Designing a minibinder against a plant leucine-rich repeat protein

The target is the leucine-rich repeat-containing N-terminal plant-type domain-containing protein from Pentapetalae.

Target sequence: MWNNISGEIPVEIGNITSLELIFLSGNELTGAVPEQLGFLPNLRIMQIDDNKLSGPIPLSFANLNKTKHFHMNNNSLSGQIPAELSKLPNLIHLLLDNNNFSGILPPELSKTPNLTILYAFLFCPMCIVT

Starting binder sequence: QKPKNKLEIYLKVQLANGDIYEGRQPIPRYEDGSIKPAPLRLRKVNSPEFRKLVKDPKIRRRLAEMFPGLEVEFVD

The two are predicted to dock like this:
Amino acid sequence: MWNNISGEIPVEIGNITSLELIFLSGNELTGAVPEQLGFLPNLRIMQIDDNKLSGPIPLSFANLNKTKHFHMNNNSLSGQIPAELSKLPNLIHLLLDNNNFSGILPPELSKTPNLTILYAFLFCPMCIVT
Amino acid sequence: QKPKNKLEIYLKVQLANGDIYEGRQPIPRYEDGSIKPAPLRLRKVNSPEFRKLVKDPKIRRRLAEMFPGLEVEFVD
């Protein structure tokens, strides 16, 4: 039962090289998303949505060549959405809405070969209404 | 003529004052690898003052700069 998990995602999960599925949705997880998750060679689904995760999407996630589903919506992630995710050959769903990302939506994502759904929520700090 | 598949981009953009715009951007993909992006259409969410903000050229320019390479339309 994931619903009562708190604290940070342990970096040691990246040592479980056979791991194909991460289901951590709807918990109280905090802290940064560990870059070590990007080194999981067999990961097909990453669902870490609906937590209190912060910081950027690790650039190592561009190594997740088998991953089809990235669900990271409803967290406090920040920084820019990495253009390098456009290189993922099997990515189908990328859910990034309800976070604190800023900057451009990378135009490279339009060319992600199998991507069918992209949700994004961006903050425009220079868009000041007077 | 018929696309092989389609990417659907669903967007929200929050301004500094807290106002939110939402939009949808369909991108058909063709067998030769080409894409044909529709214009990104942005609509203000839950706003009675829609007409004022849509007419501000500085806001329009800054929102459009967040989506390089796309034609951006602001809708009522």
């Amino acid at each position: 039962m994931w619903n009562n998990i708190s604290g940070e995602i342990p970096v040691e999960i990246g040592n479980i090289t056979s791991l194909e599925l991460i289901f951590l949705s709807g918990n109280e997880l905090t802290g940064a998303v560990p870059e070590q998750l990007g080194f999981l060679p067999n990961l097909r689904i990453m669902q870490i949505d609906d937590n209190k995760l912060s910081g950027p999407i690790p650039l190592s996630f561009a190594n997740l060549n088998k991953t089809k589903h990235f669900h990271m919506n409803n967290n406090s992630l920040s920084g820019q959405i990495p253009a390098e995710l456009s290189k993922l050959p099997n990515l189908i769903h990328l859910l990034l809405d309800n976070n604190n990302f800023s900057g451009i939506l990378p135009p490279e994502l339009s060319k992600t070969p199998n991507l069918t759904i992209l949700y994004a929520f961006l903050f425009c700090p220079m868009c000041i209404v007077t | 003529q018929k696309p092989k598949n389609k990417l659907e981009i669903y967007l929200k953009v929050q301004l500094a004052n807290g106002d939110i715009y939402e939009g949808r951007q369909p991108i058909p993909r063709y067998e030769d690898g080409s894409i044909k992006p529709a214009p990104l259409r942005l609509r203000k969410v839950n706003s009675p003052e829609f007409r004022k903000l849509v007419k501000d050229p500085k806001i329009r320019r800054r929102l459009a700069e967040m989506f390089p390479g796309l034609e951006v339309e602001f809708v009522d």

All structures and binding effects here are computed predictions, not measurements.

Trial 1 makes L11V in the binder's first strand, and the sequence is predicted to bind about as tightly as the start. The leucine rests against target L105, whereas the shorter valine only grazes target L105 and A120. A smaller hydrophobic side chain seems tolerated, but the starting design stays.

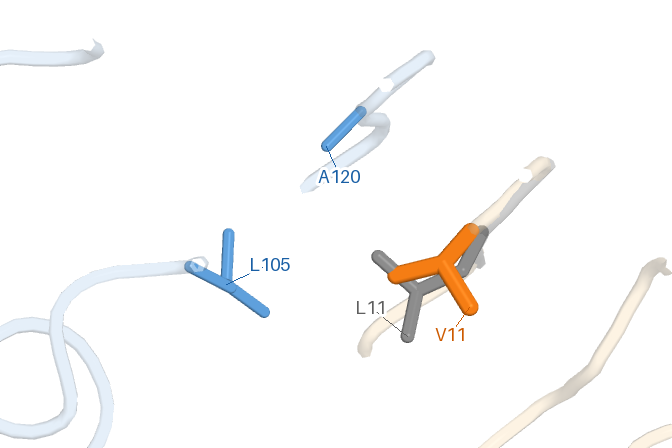
L11V beside target L105 and A120, with the old side chain gray, the new one orange and target residues blue. Throughout, dashed lines are the polar contacts of just the one model drawn; only those that persist from model to model count as bonds in the text.

Trial 2 makes K12L on the same strand, and the binder is expected to bind less readily. The lysine lies against target F121 while its backbone hydrogen-bonds to target A120 and L122. The leucine variant cannot be placed reliably, so contacts cannot explain the loss. It is dropped.

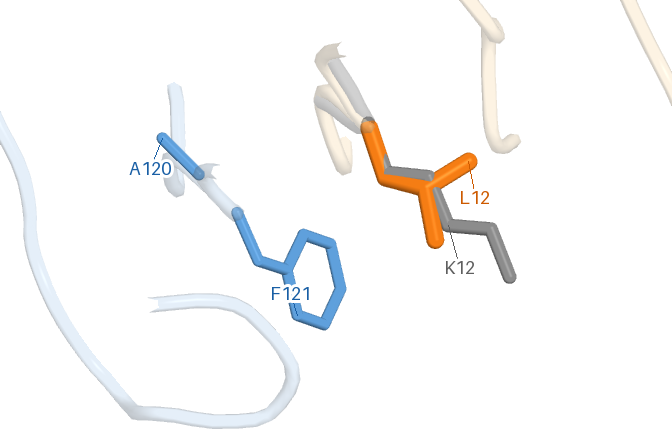
K12L with target A120 and F121.

Trial 3 combines K6I, A16E and Y21F, and predicted binding appears enhanced. In a binder loop, E16 keeps alanine's backbone bond to target C127 and its contact with target I128. Binder strand positions 6 and 21 have little or no contact before or after. Binder N5 and R29 gain hydrogen bonds to the target backbone at P113 and S110, respectively. No single mutation can take the credit, and all three carry forward.

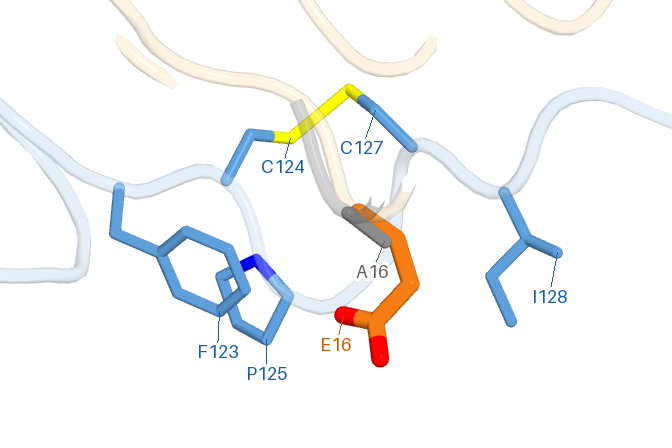
A16E among target F123, C124, P125, C127 and I128.

In trial 4, the sequence containing I6H, I27T and F67Y is predicted to bind far more loosely than the best design so far. Binder I27 had touched target S110, and loop residue F67 target L105. Added polarity may disfavor this packing, but the variant has no dependable modelled placement and is discarded.

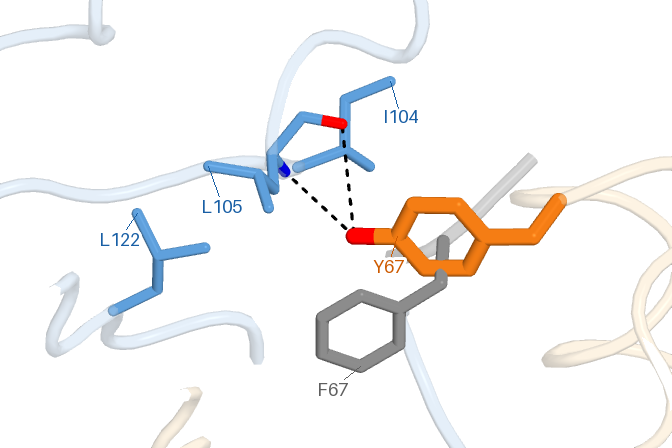
F67Y near target I104, L105 and L122.

Trial 5 makes K44H in the third strand, and the binder is now expected to bind more readily. Neither residue holds a steady contact with the target, so the interface offers no explanation. The mutation is kept.

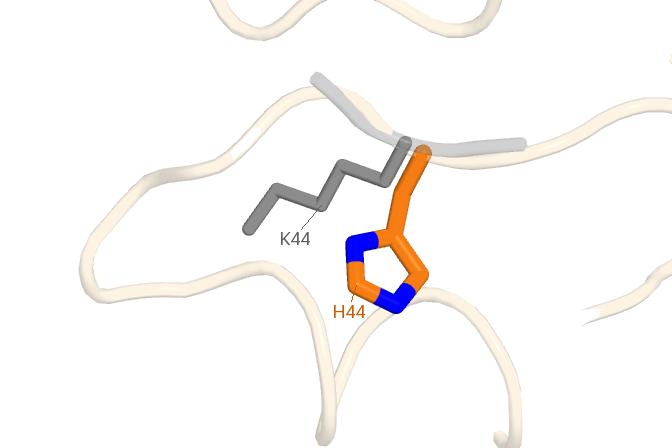
K44H, with no target residue close enough to draw.

With E8D, K12E and L53F in trial 6, modelled binding appears essentially unaffected. Binder D8 keeps the backbone bonds to target T116 and L118, and E12 those to target A120 and L122. Strand pairing uses main-chain atoms, which may be why it survives a charge reversal. Binder loop position 53 loses target V129, while binder I59 picks it up. None of these mutations is kept.

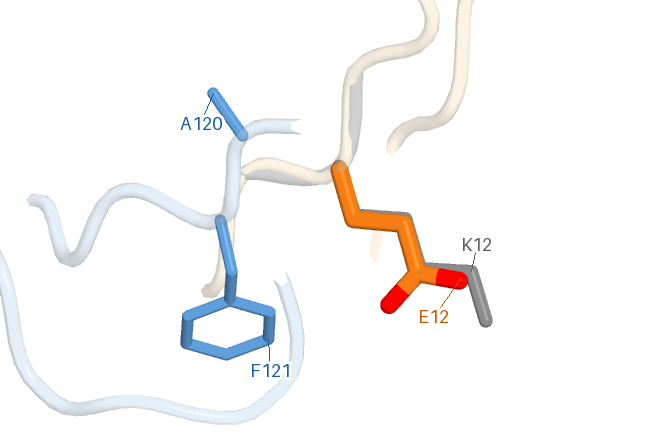
K12E beside target A120 and F121.

Trial 7 introduces I20Y, M66Y and F67I, and the sequence is predicted to bind far more loosely. In the binder's helix, M66 had nestled against target L122 and C124; tyrosine meets target G103 and C124 instead. Binder I67 only brushes target L105, and Y20 loses a faint contact with target F121. The binder's E16 and N17 also let go of target C127 and V129. Blame cannot be divided here, and the set is rejected.

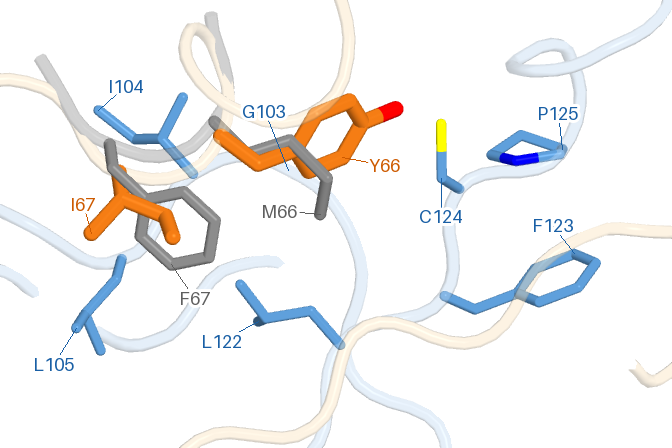
M66Y and F67I with target residues including G103, L105, L122 and C124.

Trial 8 makes N17D in the loop after the first strand, and the binder is expected to bind less readily. Asparagine touches target V129 and aspartate does not, and the backbone bond from binder E16 to target C127 disappears too. A charge plausibly sits poorly beside this hydrophobic stretch of the target, so N17 stays.

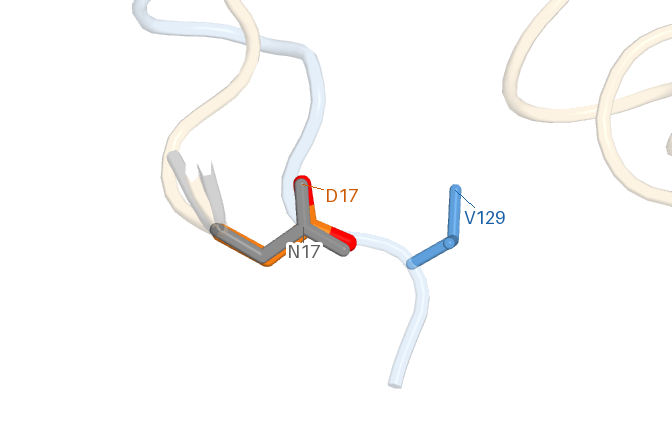
N17D beside target V129.

With M66F alone in trial 9, predicted binding appears greatly diminished. The ring contacts target G103, C124 and C127, but gives up methionine's packing on target L122 and backbone bond to target L105. Binder E16 and N17 again lose their hold on target C127 and V129. A flexible chain seems to fit where a rigid ring cannot, and methionine is retained.

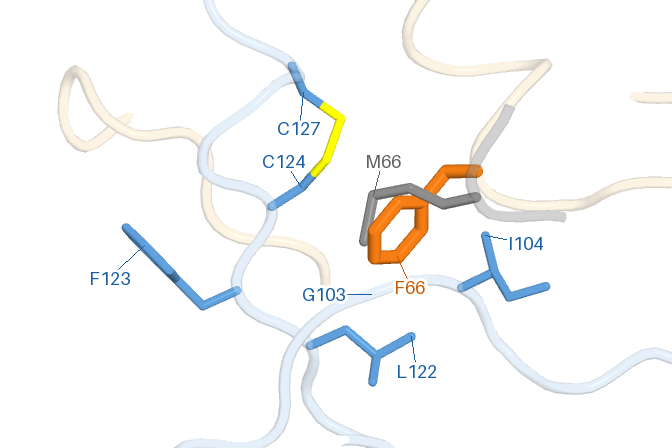
M66F with target residues including G103, L122, C124 and C127.

In trial 10, the sequence containing K12E, R29K and L53Q is predicted to bind with roughly unchanged tightness. In the binder's second strand, R29 hydrogen-bonds to the target backbone at S110, T112, P113 and L115. Lysine, lacking arginine's broad donor group, reaches only T112 and L115 of these. Binder E12 preserves its contacts, while Q53 leaves target V129. These losses seem affordable, but the best design so far stands.

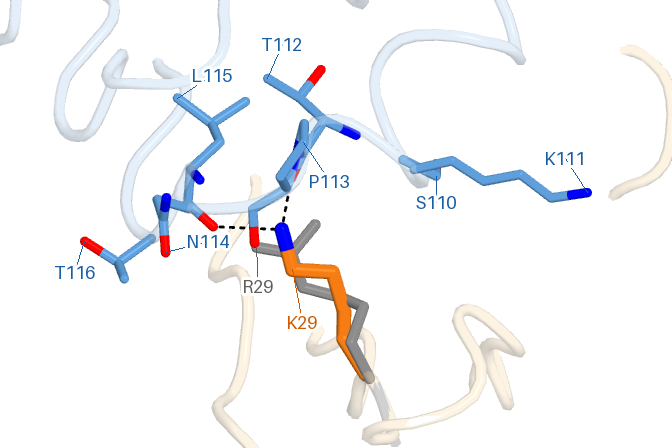
R29K alongside target residues S110 through T116.

Trial 11 brings K12N, P68D and E71D, and the binder is expected to bind much less readily. Binder N12 retains lysine's contacts, and position 71 has no steady ones either way. In the binder's loop, D68 keeps target P107 but loses target I104, and the backbone bonds from binder M66 to target L105 and binder E16 to target C127 vanish. Removing proline may loosen the loop, though that is not isolated. The set is dropped.

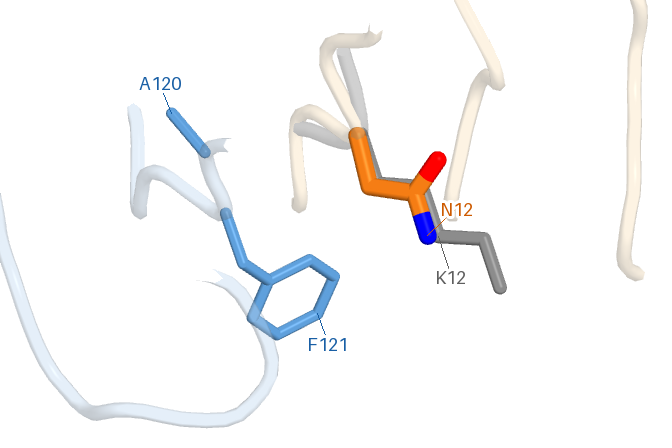
K12N with target A120 and F121.

In the presence of K12R, I35Q and L70F in trial 12, computed binding appears enhanced. Binder R12 behaves like lysine. In the binder's loops, Q35 trades isoleucine's packing on target K111 for a hydrogen bond to the backbone of target S110, and F70 reaches target L105 and P107, where leucine had no steady contact. The ring may cover this hydrophobic patch better, but the gain belongs to the trio, which is carried forward.

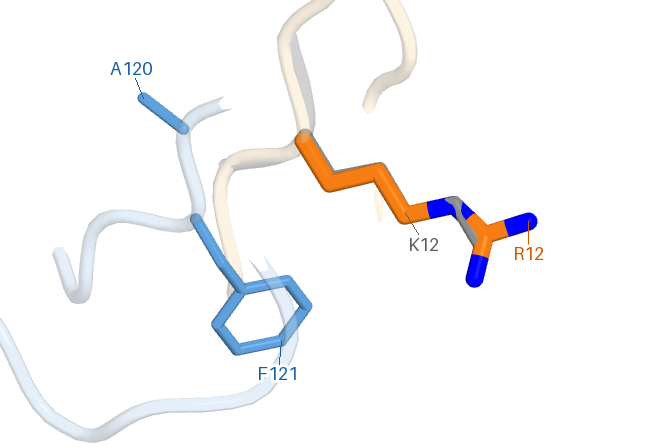
K12R next to target A120 and F121.

Trial 13 makes M66Y alone, and the sequence is predicted to bind far more loosely. Tyrosine keeps the backbone bond to target L105 but, like phenylalanine, leaves target L122 for G103, while binder E16 loses its bond to target C127. The shared problem is therefore probably the ring's fit. Methionine stays.

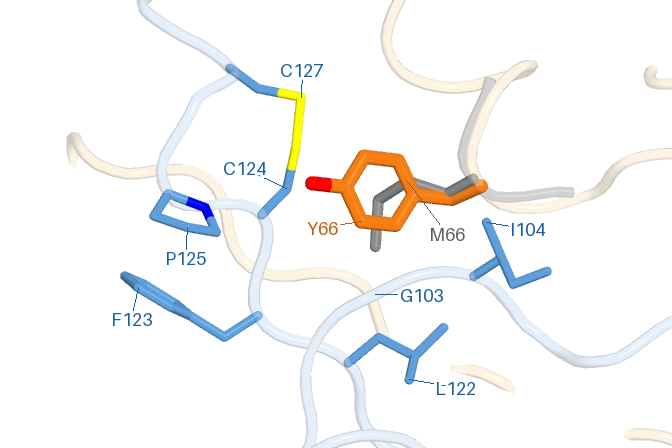
M66Y with target residues including G103, L122, C124 and C127.

Trial 14 combines L11F, Q14L and R62M, and the binder is expected to bind much less readily. In its first strand, F11 shifts from target L105 to A120, and L14 keeps its backbone bonds and target F123 but loses target F121. Binder helix position 62 still touches target M126 and C127. Disturbed packing along the strand is a plausible cause, and nothing is kept.

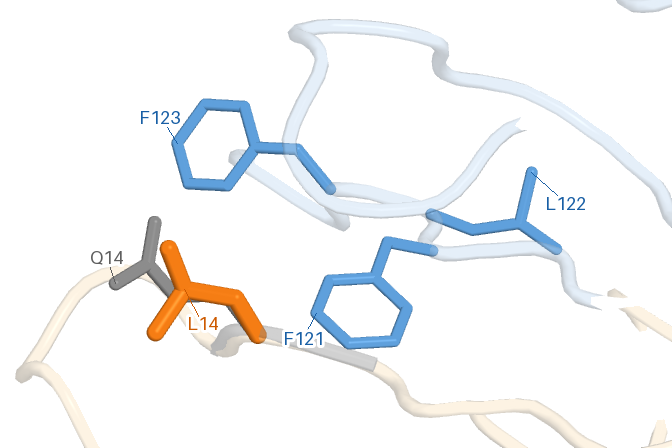
Q14L against target F121, L122 and F123.

With I9R, L11N and L15E in trial 15, predicted binding appears greatly diminished. The original first-strand residues lie against target L118, L105 and C127, respectively. Charged or polar replacements probably spoil this hydrophobic face, although no trustworthy bound structure emerges to confirm it. The variant is discarded.

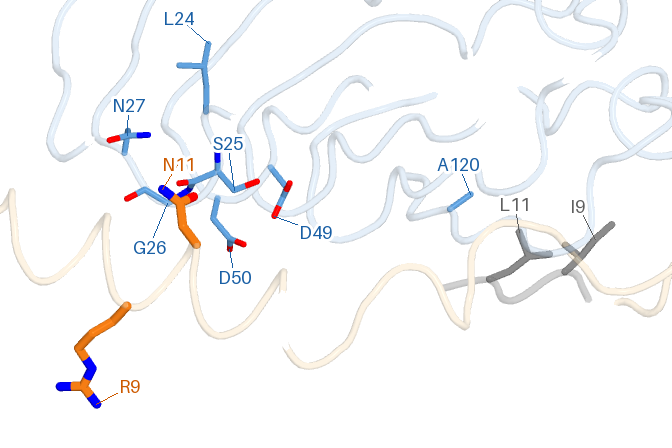
I9R and L11N laid onto the earlier design's pose, with target residues including L24, N27, D49, D50 and A120.

In trial 16, the sequence containing Y10F, E16R and Q35M is predicted to bind more loosely. Binder F10 keeps the strand pairing and the contact with target Y119, and R16 even adds a hydrogen bond to the backbone of target P125. Binder M35 exchanges the bond to target S110 for packing on target K111. That exchange may matter, but the cause is unresolved, and the set is not adopted.

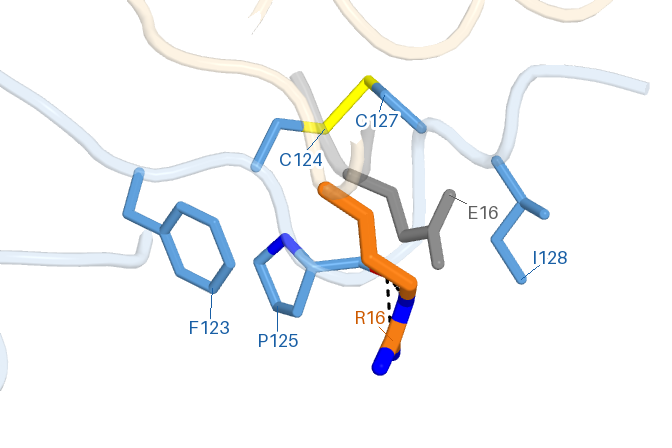
E16R among target F123, C124, P125, C127 and I128.

The overall best design comes from trial 12 and is predicted to bind far better than the start. It carries K6I, K12R, A16E, Y21F, I35Q, K44H and L70F.

Final binder sequence: QKPKNILEIYLRVQLENGDIFEGRQPIPRYEDGSQKPAPLRLRHVNSPEFRKLVKDPKIRRRLAEMFPGFEVEFVD

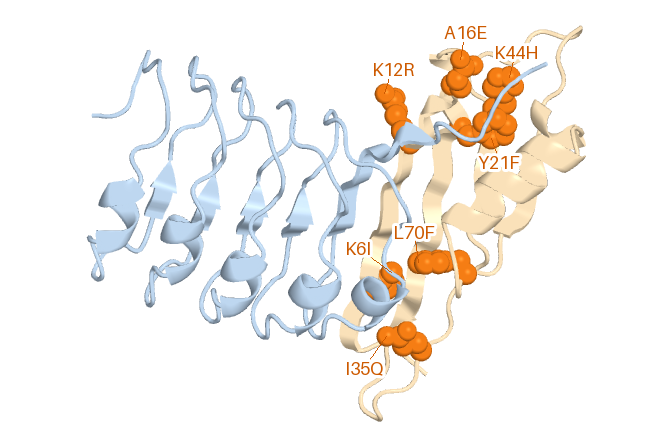
The final complex, with the target pale blue, the binder pale orange and side chains that differ from the start as orange spheres.

The predictions favor a binder whose first strand pairs, through positions 8, 10, 12 and 14, with the target backbone from T116 to C124, supported by aliphatic side chains at binder positions 7, 9, 11 and 15. They favor flexible methionine at binder position 66 against target L122 and C124, and the best design covers target I104, L105 and P107 with its F67, P68 and F70. Hydrogen-bond donors at binder positions 29 and 35 suit the target backbone from S110 to L115, and a long charged side chain suits binder position 12.

The predictions disfavor aromatic rings at binder position 66, leucine at 12 and aspartate at 17, and, on evidence from combined mutations only, polar residues on the first strand's hydrophobic face. They also favor keeping the binder's E16 and N17 seated on target C127 through V129, since every variant modelled as losing the backbone bond there fares worse.